# Mutating a nanobody against pyridoxamine 5'-phosphate oxidase

The target is pyridoxamine 5'-phosphate oxidase from Microbacteriaceae: MRHGWITTLRRDGSPRTSRVWFVESGGGIWLATAEANRKVADIRRDARSTFAIEGCHGAQAMTASIEPIDSELGVLASFKRDYDGWDAADSAVDGPRVLIRLTPASHVSL

The starting nanobody, numbered sequentially along its chain: EVQLQASGGGFVQPGGSLRLSCAASGSLSSLFMVGWFRQAPGKEREFVSAINTRYGDISYYADSVKGRFTISRDNSKNTVYLQMNSLRAEDTATYYCAPITRSLDADDVAYWGQGTQVTVSS

Modelled complex:
């Protein structure tokens, strides 16, 4: 199983960094988490984030969006395939779940 | 809601062994994965080991315990075990078991039960 690091922004603009499971699908990076997780609240407030694949160099600037847990059945299938049969939609332990979609932020010519 | 209770800690000399138990109040197969975590005095809780409790016996280990610790489960007894061999002073910690739902990181554990103390000392 693979991990990445997502950084989201707290209300005061300080970073929150979380180690997460992820899949790559449709040109984006996808996470699954509980809707009540603090990173979901951060993203709903401010879509700016970064993502770094563990074992790879450098974080990349990303735009994050919250998607319904069942909006991408191919993503759920990828989680099941790559994470030992994990049902990323399973709400039994930590309540309703959502997808987080990460797409590269706009290029910046500096 | 399935609750998890860790037990089996104690005092042991370096090089010794202990077996921890994580007893579930309900069916282990209703969970995806159960993990062991530990917290040494003055340190953050850290991942130790995890096992799939629903679909198979695939297990994961922190690098610091690979080859010394073995995780296992018995779903008929709703219990996960951690066999700890070749214990070292740095293994001294309170050990916790918890459901894993989205990462192996201790910061993503939804709640913590009671821990069991392991003390490795000569």
């Amino acid at each position: 199983m693979r991990h990445g690091w997502i950084t989201t922004l707290r209300r005061d603009g300080s970073p929150r960094t979380s180690r997460v499971w992820f899949v790559e699908s449709g040109g984006g990076i996808w996470l699954a988490t509980a809707e009540a997780n603090r990173k979901v609240a951060d993203i709903r407030r401010d879509a700016r984030s970064t993502f770094a694949i563990e074992g790879c160099h450098g974080a990349q600037a990303m735009t994050a969006s919250i998607e319904p847990i069942d909006s991408e059945l191919g993503v759920l299938a990828s989680f099941k395939r790559d994470y030992d049969g994990w049902d990323a939609a399973d709400s039994a332990v930590d309540g309703p779940r959502v997808l987080i979609r990460l797409t590269p932020a706009s290029h910046v010519s500096l | 809601e399935v609750q998890l209770q860790a037990s089996g800690g104690g005092f042991v000399q370096p090089g010794g062994s202990l077996r921890l138990s994580c007893a579930a109040s309900g069916s282990l197969s209703s969970l995806f994965m159960v993990g062991w975590f530990r917290q040494a005095p003055g340190k953050e809780r850290e991942f130790v080991s995890a096992i799939n409790t629903r679909y198979g016996d695939i297990s994961y280990y922190a690098d610091s315990v690979k080859g010394r610790f073995t995780i296992s489960r018995d779903n008929s007894k709703n219990t996960v075990y951690l066999q700890m061999n070749s214990l070292r002073a740095e293994d001294t910690a309170t050990y916790y078991c918890a459901p894993i739902t989205r990462s192996l990181d201790a910061d993503d554990v939804a709640y913590w039960g009671q821990g069991t103390q392991v003390t490795v000392s000569s």

Every structure and change in binding described here is a computer prediction, with nothing measured at the bench.

## Trial 1: F32Y

F32Y lowers predicted affinity relative to the starting design. In the binder's CDR1 loop, F32 rests against the target's W21, D84 and W86. Tyrosine adds only a hydroxyl, yet the variant cannot be placed reliably on the target. There may be no good home for a polar group beside these tryptophans.

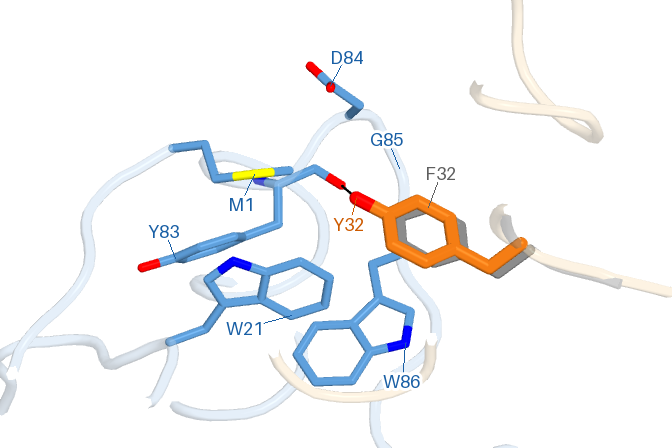
F32Y near target W21, D84 and W86, with the old side chain in gray, the new one in orange and target residues in blue. Only one of the repeated predictions is pictured each time, with dashes for its possible hydrogen bonds; the text goes by what most predictions agree on, which may be fewer bonds.

## Trial 2: S103W

S103W, in CDR3, is predicted to destabilize the complex. The serine only grazes target R19, V20 and W21, and with tryptophan no convincing binding mode emerges. A lightly engaged residue does not necessarily have space around it, and the large ring may simply not fit.

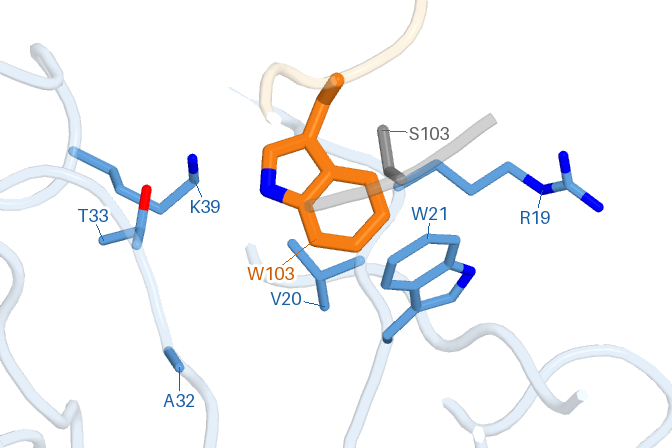
S103W laid onto the earlier design's pose, near target R19, V20 and W21.

## Trial 3: L31I

Predicted affinity falls with L31I. This CDR1 leucine makes only glancing contact with target V93, but moving its branch point closer to the backbone leaves the binder's placement uncertain. The contacts do not explain why.

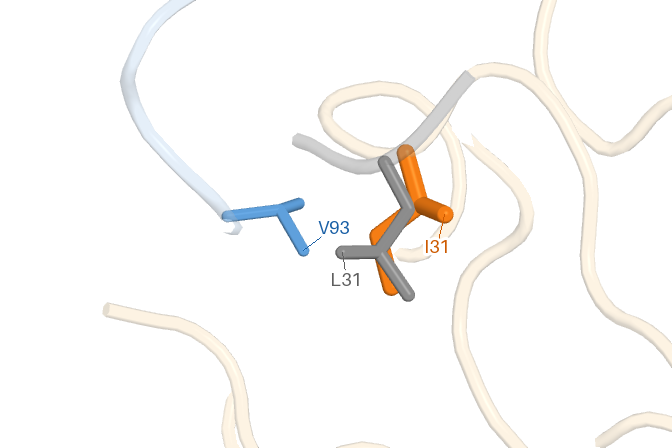
L31I beside target V93.

## Trial 4: L31R/T101L/S103P

Together, L31R/T101L/S103P are predicted to destabilize the complex. Of the residues replaced, T101 in CDR3 is the most engaged: it lies against target V93 and D94, hydrogen bonds to D94, and bonds through its backbone to W86 and R97. Leucine lacks its hydroxyl, while proline restricts the loop and arginine adds a charge to CDR1. The variant has no dependable pose, and no single mutation can be blamed.

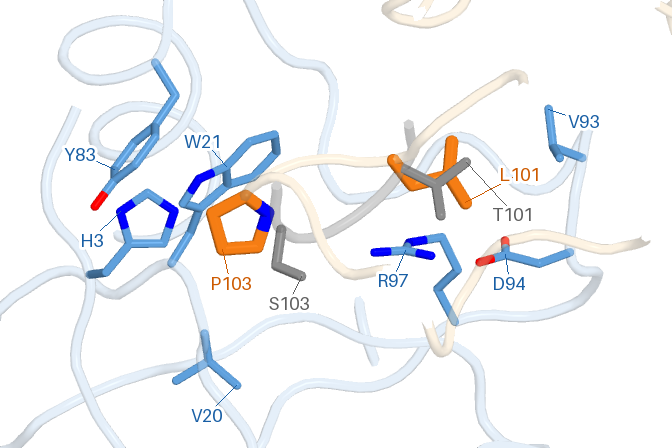
T101L and S103P laid onto the earlier design's pose, near target W21, V93, D94 and R97.

## Trial 5: S103R

With S103R, predicted affinity falls, so the starting design stays in place. The serine's light contact with target R19, V20 and W21 gives way to an uncertain arrangement. Bulk is again a plausible cause, and a positive charge near R19 could add to the trouble.

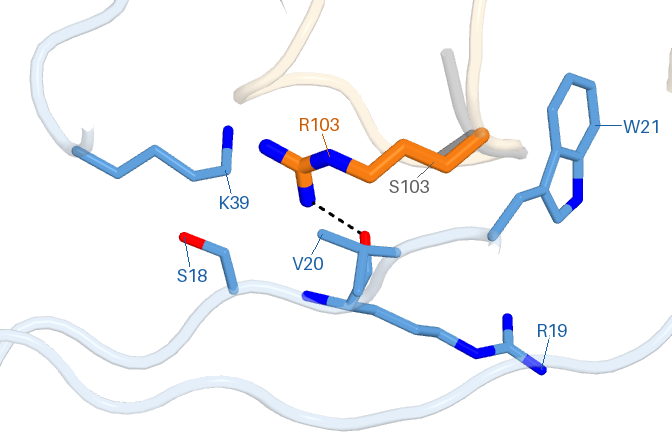
S103R with target S18, R19, V20, W21 and K39.

## Trial 6: D57G/R102H/L104D

Predicted affinity rises sharply with D57G/R102H/L104D, making this the best design so far. All three mutations carry forward.

In CDR3, R102 forms a salt bridge with target D94 but also sits near the positive K39 and R97. Histidine, usually neutral, probably eases that repulsion. It hydrogen bonds to target T33 and D94 and settles against T33, A34 and W86.

L104D trades nonpolar contact with target H3 and W21 for a hydrogen bond to H3 and a salt bridge with R19. In CDR2, D57 has no lasting contact, and its glycine replacement just brushes target D84. That aspartate gains hydrogen bonds from binder N52 and the I58 backbone while losing its bond to Y60, and binder D105 now bonds to the backbone of target R19. Better charge matching is a reasonable explanation, though the gain belongs to the mutations as a set.

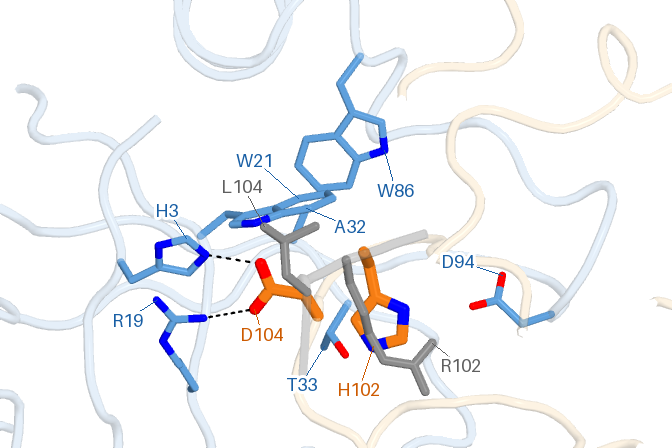
R102H and L104D among target H3, R19, T33, W86 and D94.

## Trial 7: D107F

D107F is predicted to destabilize the complex severely compared with the best design so far. The CDR3 aspartate is only at the edge of contact with target R38, yet the phenylalanine variant finds no trustworthy pose. Opposite charges attract over a distance, so the acid may contribute more than its slight contact suggests.

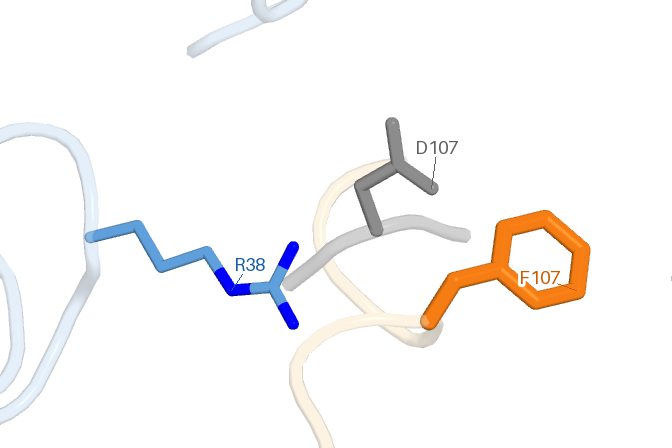
D107F beside target R38.

## Trial 8: S103T

S103T brings a steep fall in predicted affinity. In the current design, S103 hydrogen bonds to the backbone of target R19, and threonine keeps that bond. However, the neighboring binder residue H102 loses contact with target A34. The extra methyl group may nudge the loop, although so small a visible change hardly accounts for the size of the loss.

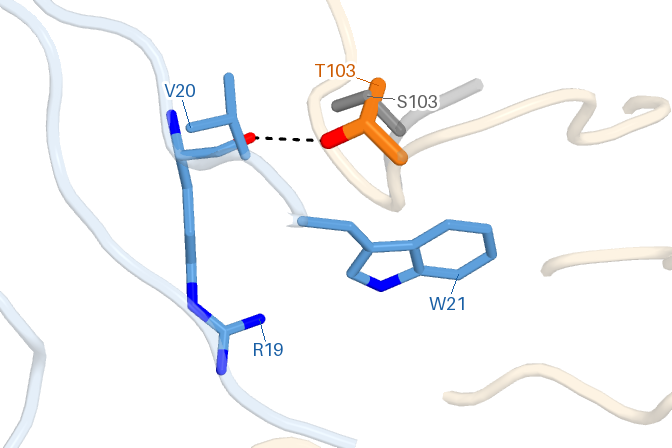
S103T with target R19, V20 and W21.

## Trial 9: A110P

A110P is predicted to stabilize the complex and joins the best design so far. Near the end of CDR3, alanine scarcely reaches target D94, whereas proline sits against it. The gain comes despite the loss of the bond between binder S103 and the backbone of target R19. Proline's ring offers more contact surface and may also help hold the loop in shape.

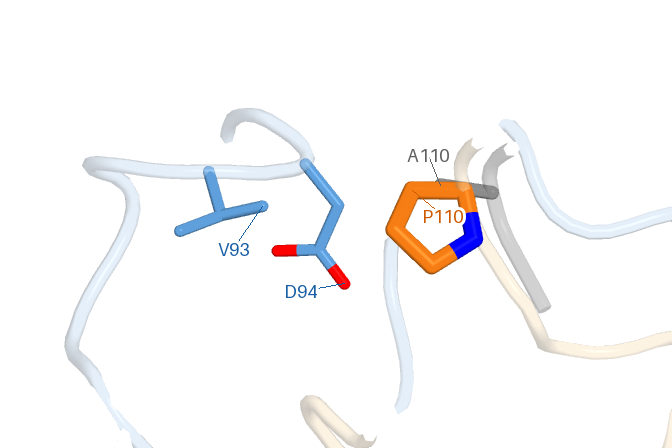
A110P next to target V93 and D94.

## Trial 10: F32E/N52R/D105Y

Predicted affinity drops heavily with F32E/N52R/D105Y. Before the change, F32 lies against target W21 and W86, N52 hydrogen bonds to the side chain and backbone of D84, and D105 touches S18 and bonds to the R19 backbone. Afterward, the binder cannot be positioned with confidence. A charge replaces an aromatic ring and two compact polar residues become bulky, and any of these changes could be responsible.

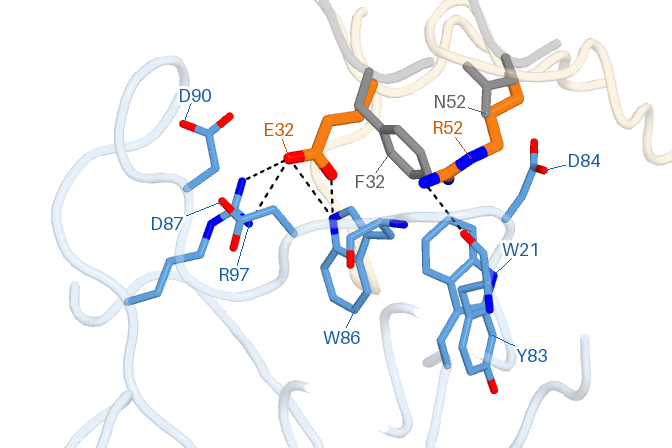
F32E and N52R near target W21, D84 and W86.

## Trial 11: T101L

On its own, T101L reduces predicted affinity. Leucine keeps the contact with target V93 and D94 and the backbone bond to W86, but cannot make threonine's hydrogen bond to D94. Binder H102 also loses its bond to D94 and its contact with A34, and P110 comes away from D94. The threonine hydroxyl appears to help organize CDR3 around this target acid.

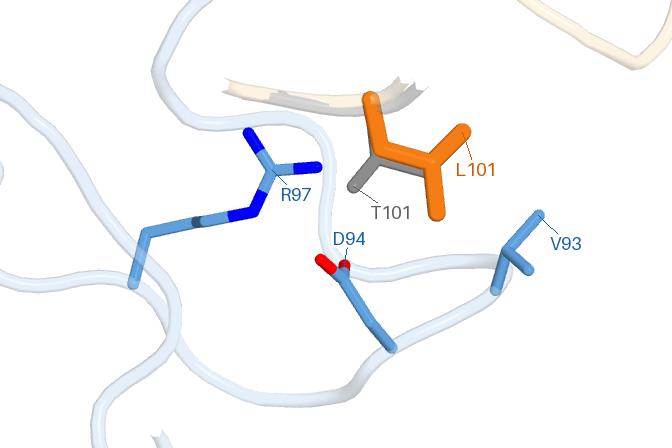
T101L with target V93, D94 and R97.

## Trial 12: R54A/Y55F/D104S

R54A/Y55F/D104S is predicted to destabilize the complex greatly. Alanine removes the CDR2 salt bridge from R54 to target D90. S104 still hydrogen bonds to target H3, but offers R19 only a hydrogen bond in place of a salt bridge. F55 comes to rest on target D84 and G85, where tyrosine has no consistent contact in this design, and the binder shifts. The lost charge pairs probably outweigh the new contact, though their effects cannot be separated.

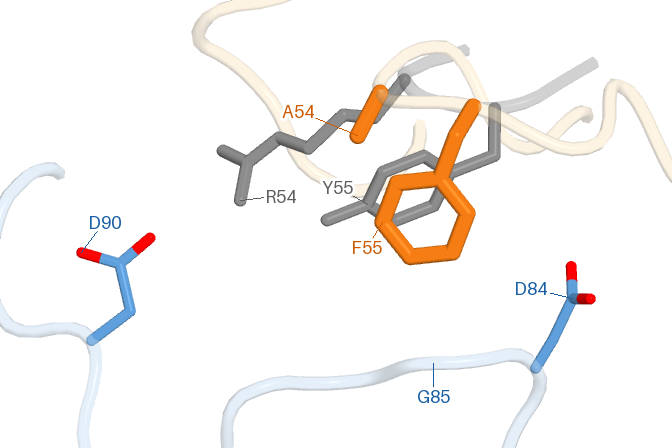
Y55F and R54A near target D84, G85 and D90.

## Trial 13: F32E/S103N/P110F

A large fall in predicted affinity follows F32E/S103N/P110F. E32 gives up the ring's contact with target W21, though it stays against W86, hydrogen bonds to it and forms a salt bridge with R97. N103 bonds to target K39, where serine only skims R19 to W21, and F110 loses proline's contact with D94.

The binder also moves, making new contacts but separating its I100 from target W21 and its T101 from W86 and V93. The new polar bonds seem poor compensation for the disturbed fit.

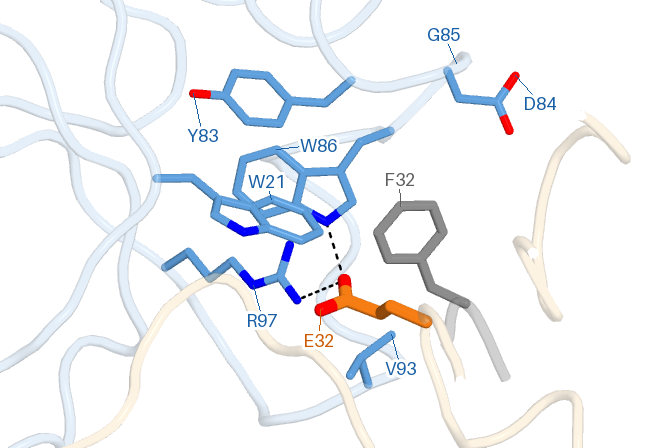
F32E among target W21, W86 and R97.

## Trial 14: H102F

H102F raises predicted affinity and is carried into the best design so far. Histidine touches target A32, T33, A34 and W86 and hydrogen bonds to T33 and D94. Phenylalanine gives up those bonds and the A32 contact, but fits against T33, A34, N37, W86, D94 and R97. This suggests that filling the site with a neutral ring matters more than hydrogen bonding within it.

Elsewhere, binder S103 regains its bond to the backbone of target R19. Binder D107 loses a salt bridge it has by now formed with R38, and P110 eases off D94.

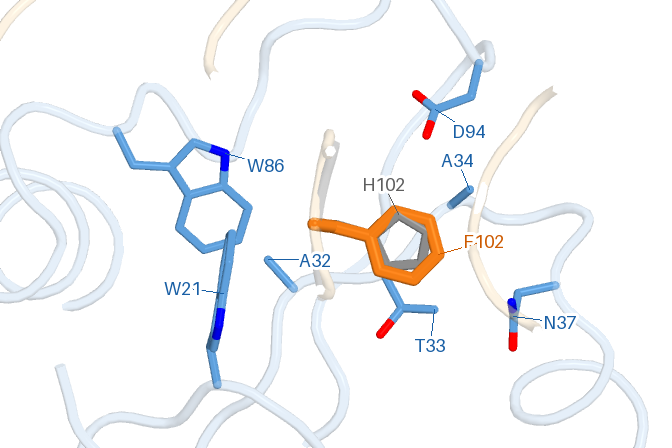
H102F surrounded by target T33, A34, N37, W86 and D94.

## Trial 15: P110N

Predicted affinity declines with P110N. Proline now leans on target V93, while asparagine makes only faint contact with D94. A new contact between binder M33 and target M1 does not make up the difference. As with alanine at this position, the loop may be missing proline's rigidity and compact fit.

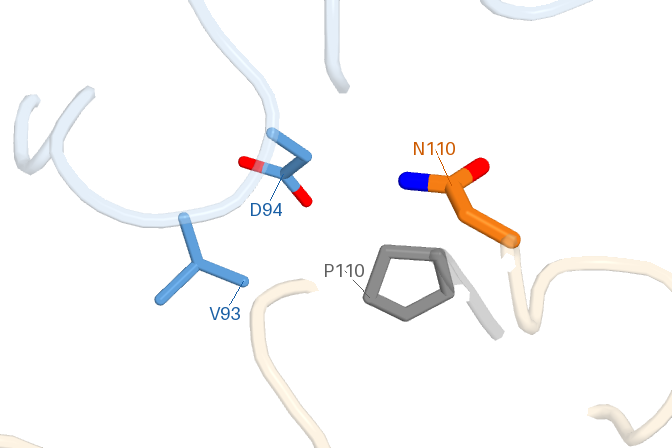
P110N beside target V93 and D94.

## Trial 16: N52H

N52H is predicted to destabilize the complex markedly. Asparagine in this CDR2 position hydrogen bonds to both the side chain and the backbone of target D84. Histidine touches D84 and keeps the side-chain bond, but loses the backbone one.

The binder's backbone bonds from I58 to D84 and from T101 to W86 also disappear, as does the contact of F102 with A34, although new contacts form with target D84, V93 and R97. The larger ring probably upsets a closely spaced hydrogen bond network.

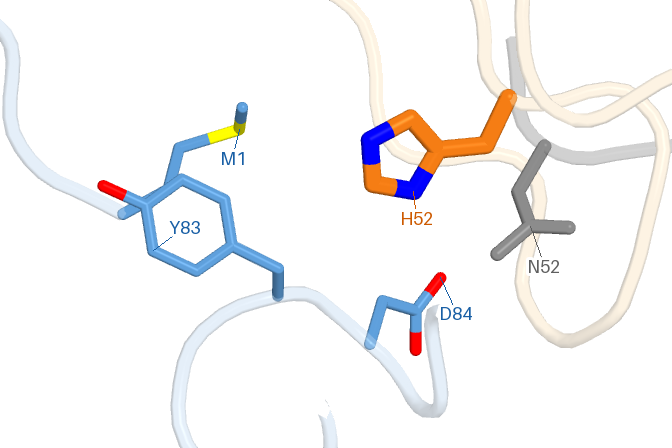
N52H with target M1, Y83 and D84.

## Trial 17: I100V

I100V leaves predicted affinity essentially unchanged, and the best design so far keeps isoleucine. Both branched, nonpolar side chains rest on target W21, so the extra carbon seems to matter little at this CDR3 position.

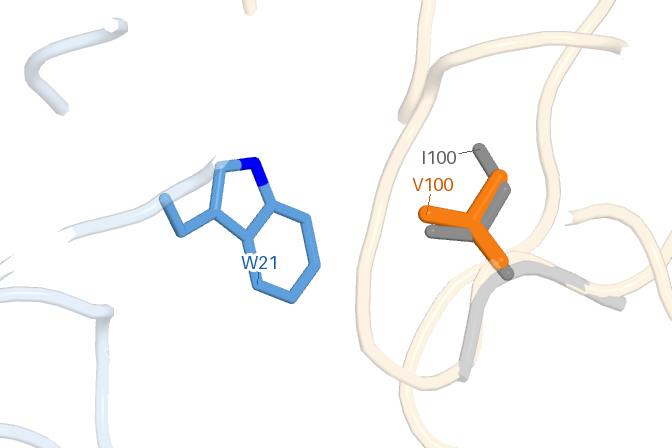
I100V next to target W21.

## Trial 18: T101K/F102N/S103M

With T101K/F102N/S103M, predicted affinity plunges. These mutations remove the hydroxyl that bonds to target D94, the ring lodged beside T33 and W86, and the small serine that bonds to the R19 backbone. No reliable pose remains, so the loss cannot be divided among them.

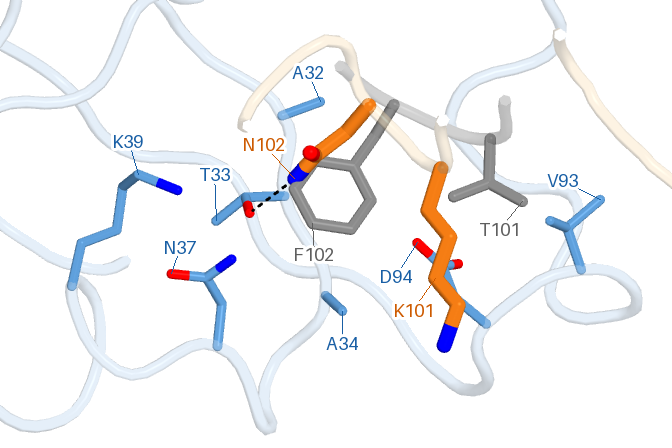
F102N and T101K near target T33, A34, N37, V93 and D94.

## The final design: D57G/R102F/L104D/A110P

The best design overall comes from trial 14. Its interface is modelled with confidence, and its predicted affinity is far above that of the start.

Its sequence is: EVQLQASGGGFVQPGGSLRLSCAASGSLSSLFMVGWFRQAPGKEREFVSAINTRYGGISYYADSVKGRFTISRDNSKNTVYLQMNSLRAEDTATYYCAPITFSDDADDVPYWGQGTQVTVSS

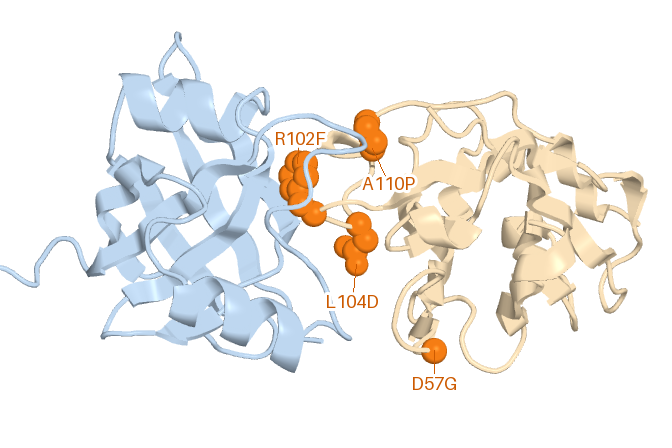
The whole final complex, with the target in pale blue, the binder in pale orange and side chains that differ from the start as orange spheres.

## What this target wants from a binder

The predictions favor a closely fitted CDR3. Binder position 102 does best with a neutral aromatic ring among target T33, A34, N37 and W86. Beside it, T101 supplies a hydroxyl for target D94, and position 103 is best left as a small serine, since every variant that replaces it fares worse. Proline is preferred at 110, while either isoleucine or valine at 100 covers target W21.

Outside that loop, the favored design keeps F32 against target W21 and W86, and a compact asparagine at 52 that holds target D84 together with the I58 backbone. It also pairs charges: binder R54 with target D90, D104 with R19, and D108 with K39. The evidence for R54 and D104 comes only from combined mutations, and D108 is untested.

The predictions argue against added bulk at 52 or 103, a polar group at 32, a purely nonpolar side chain at 101, and swapping the acid at 107 for phenylalanine. A positive charge at 102, close to target K39 and R97, is probably also best avoided.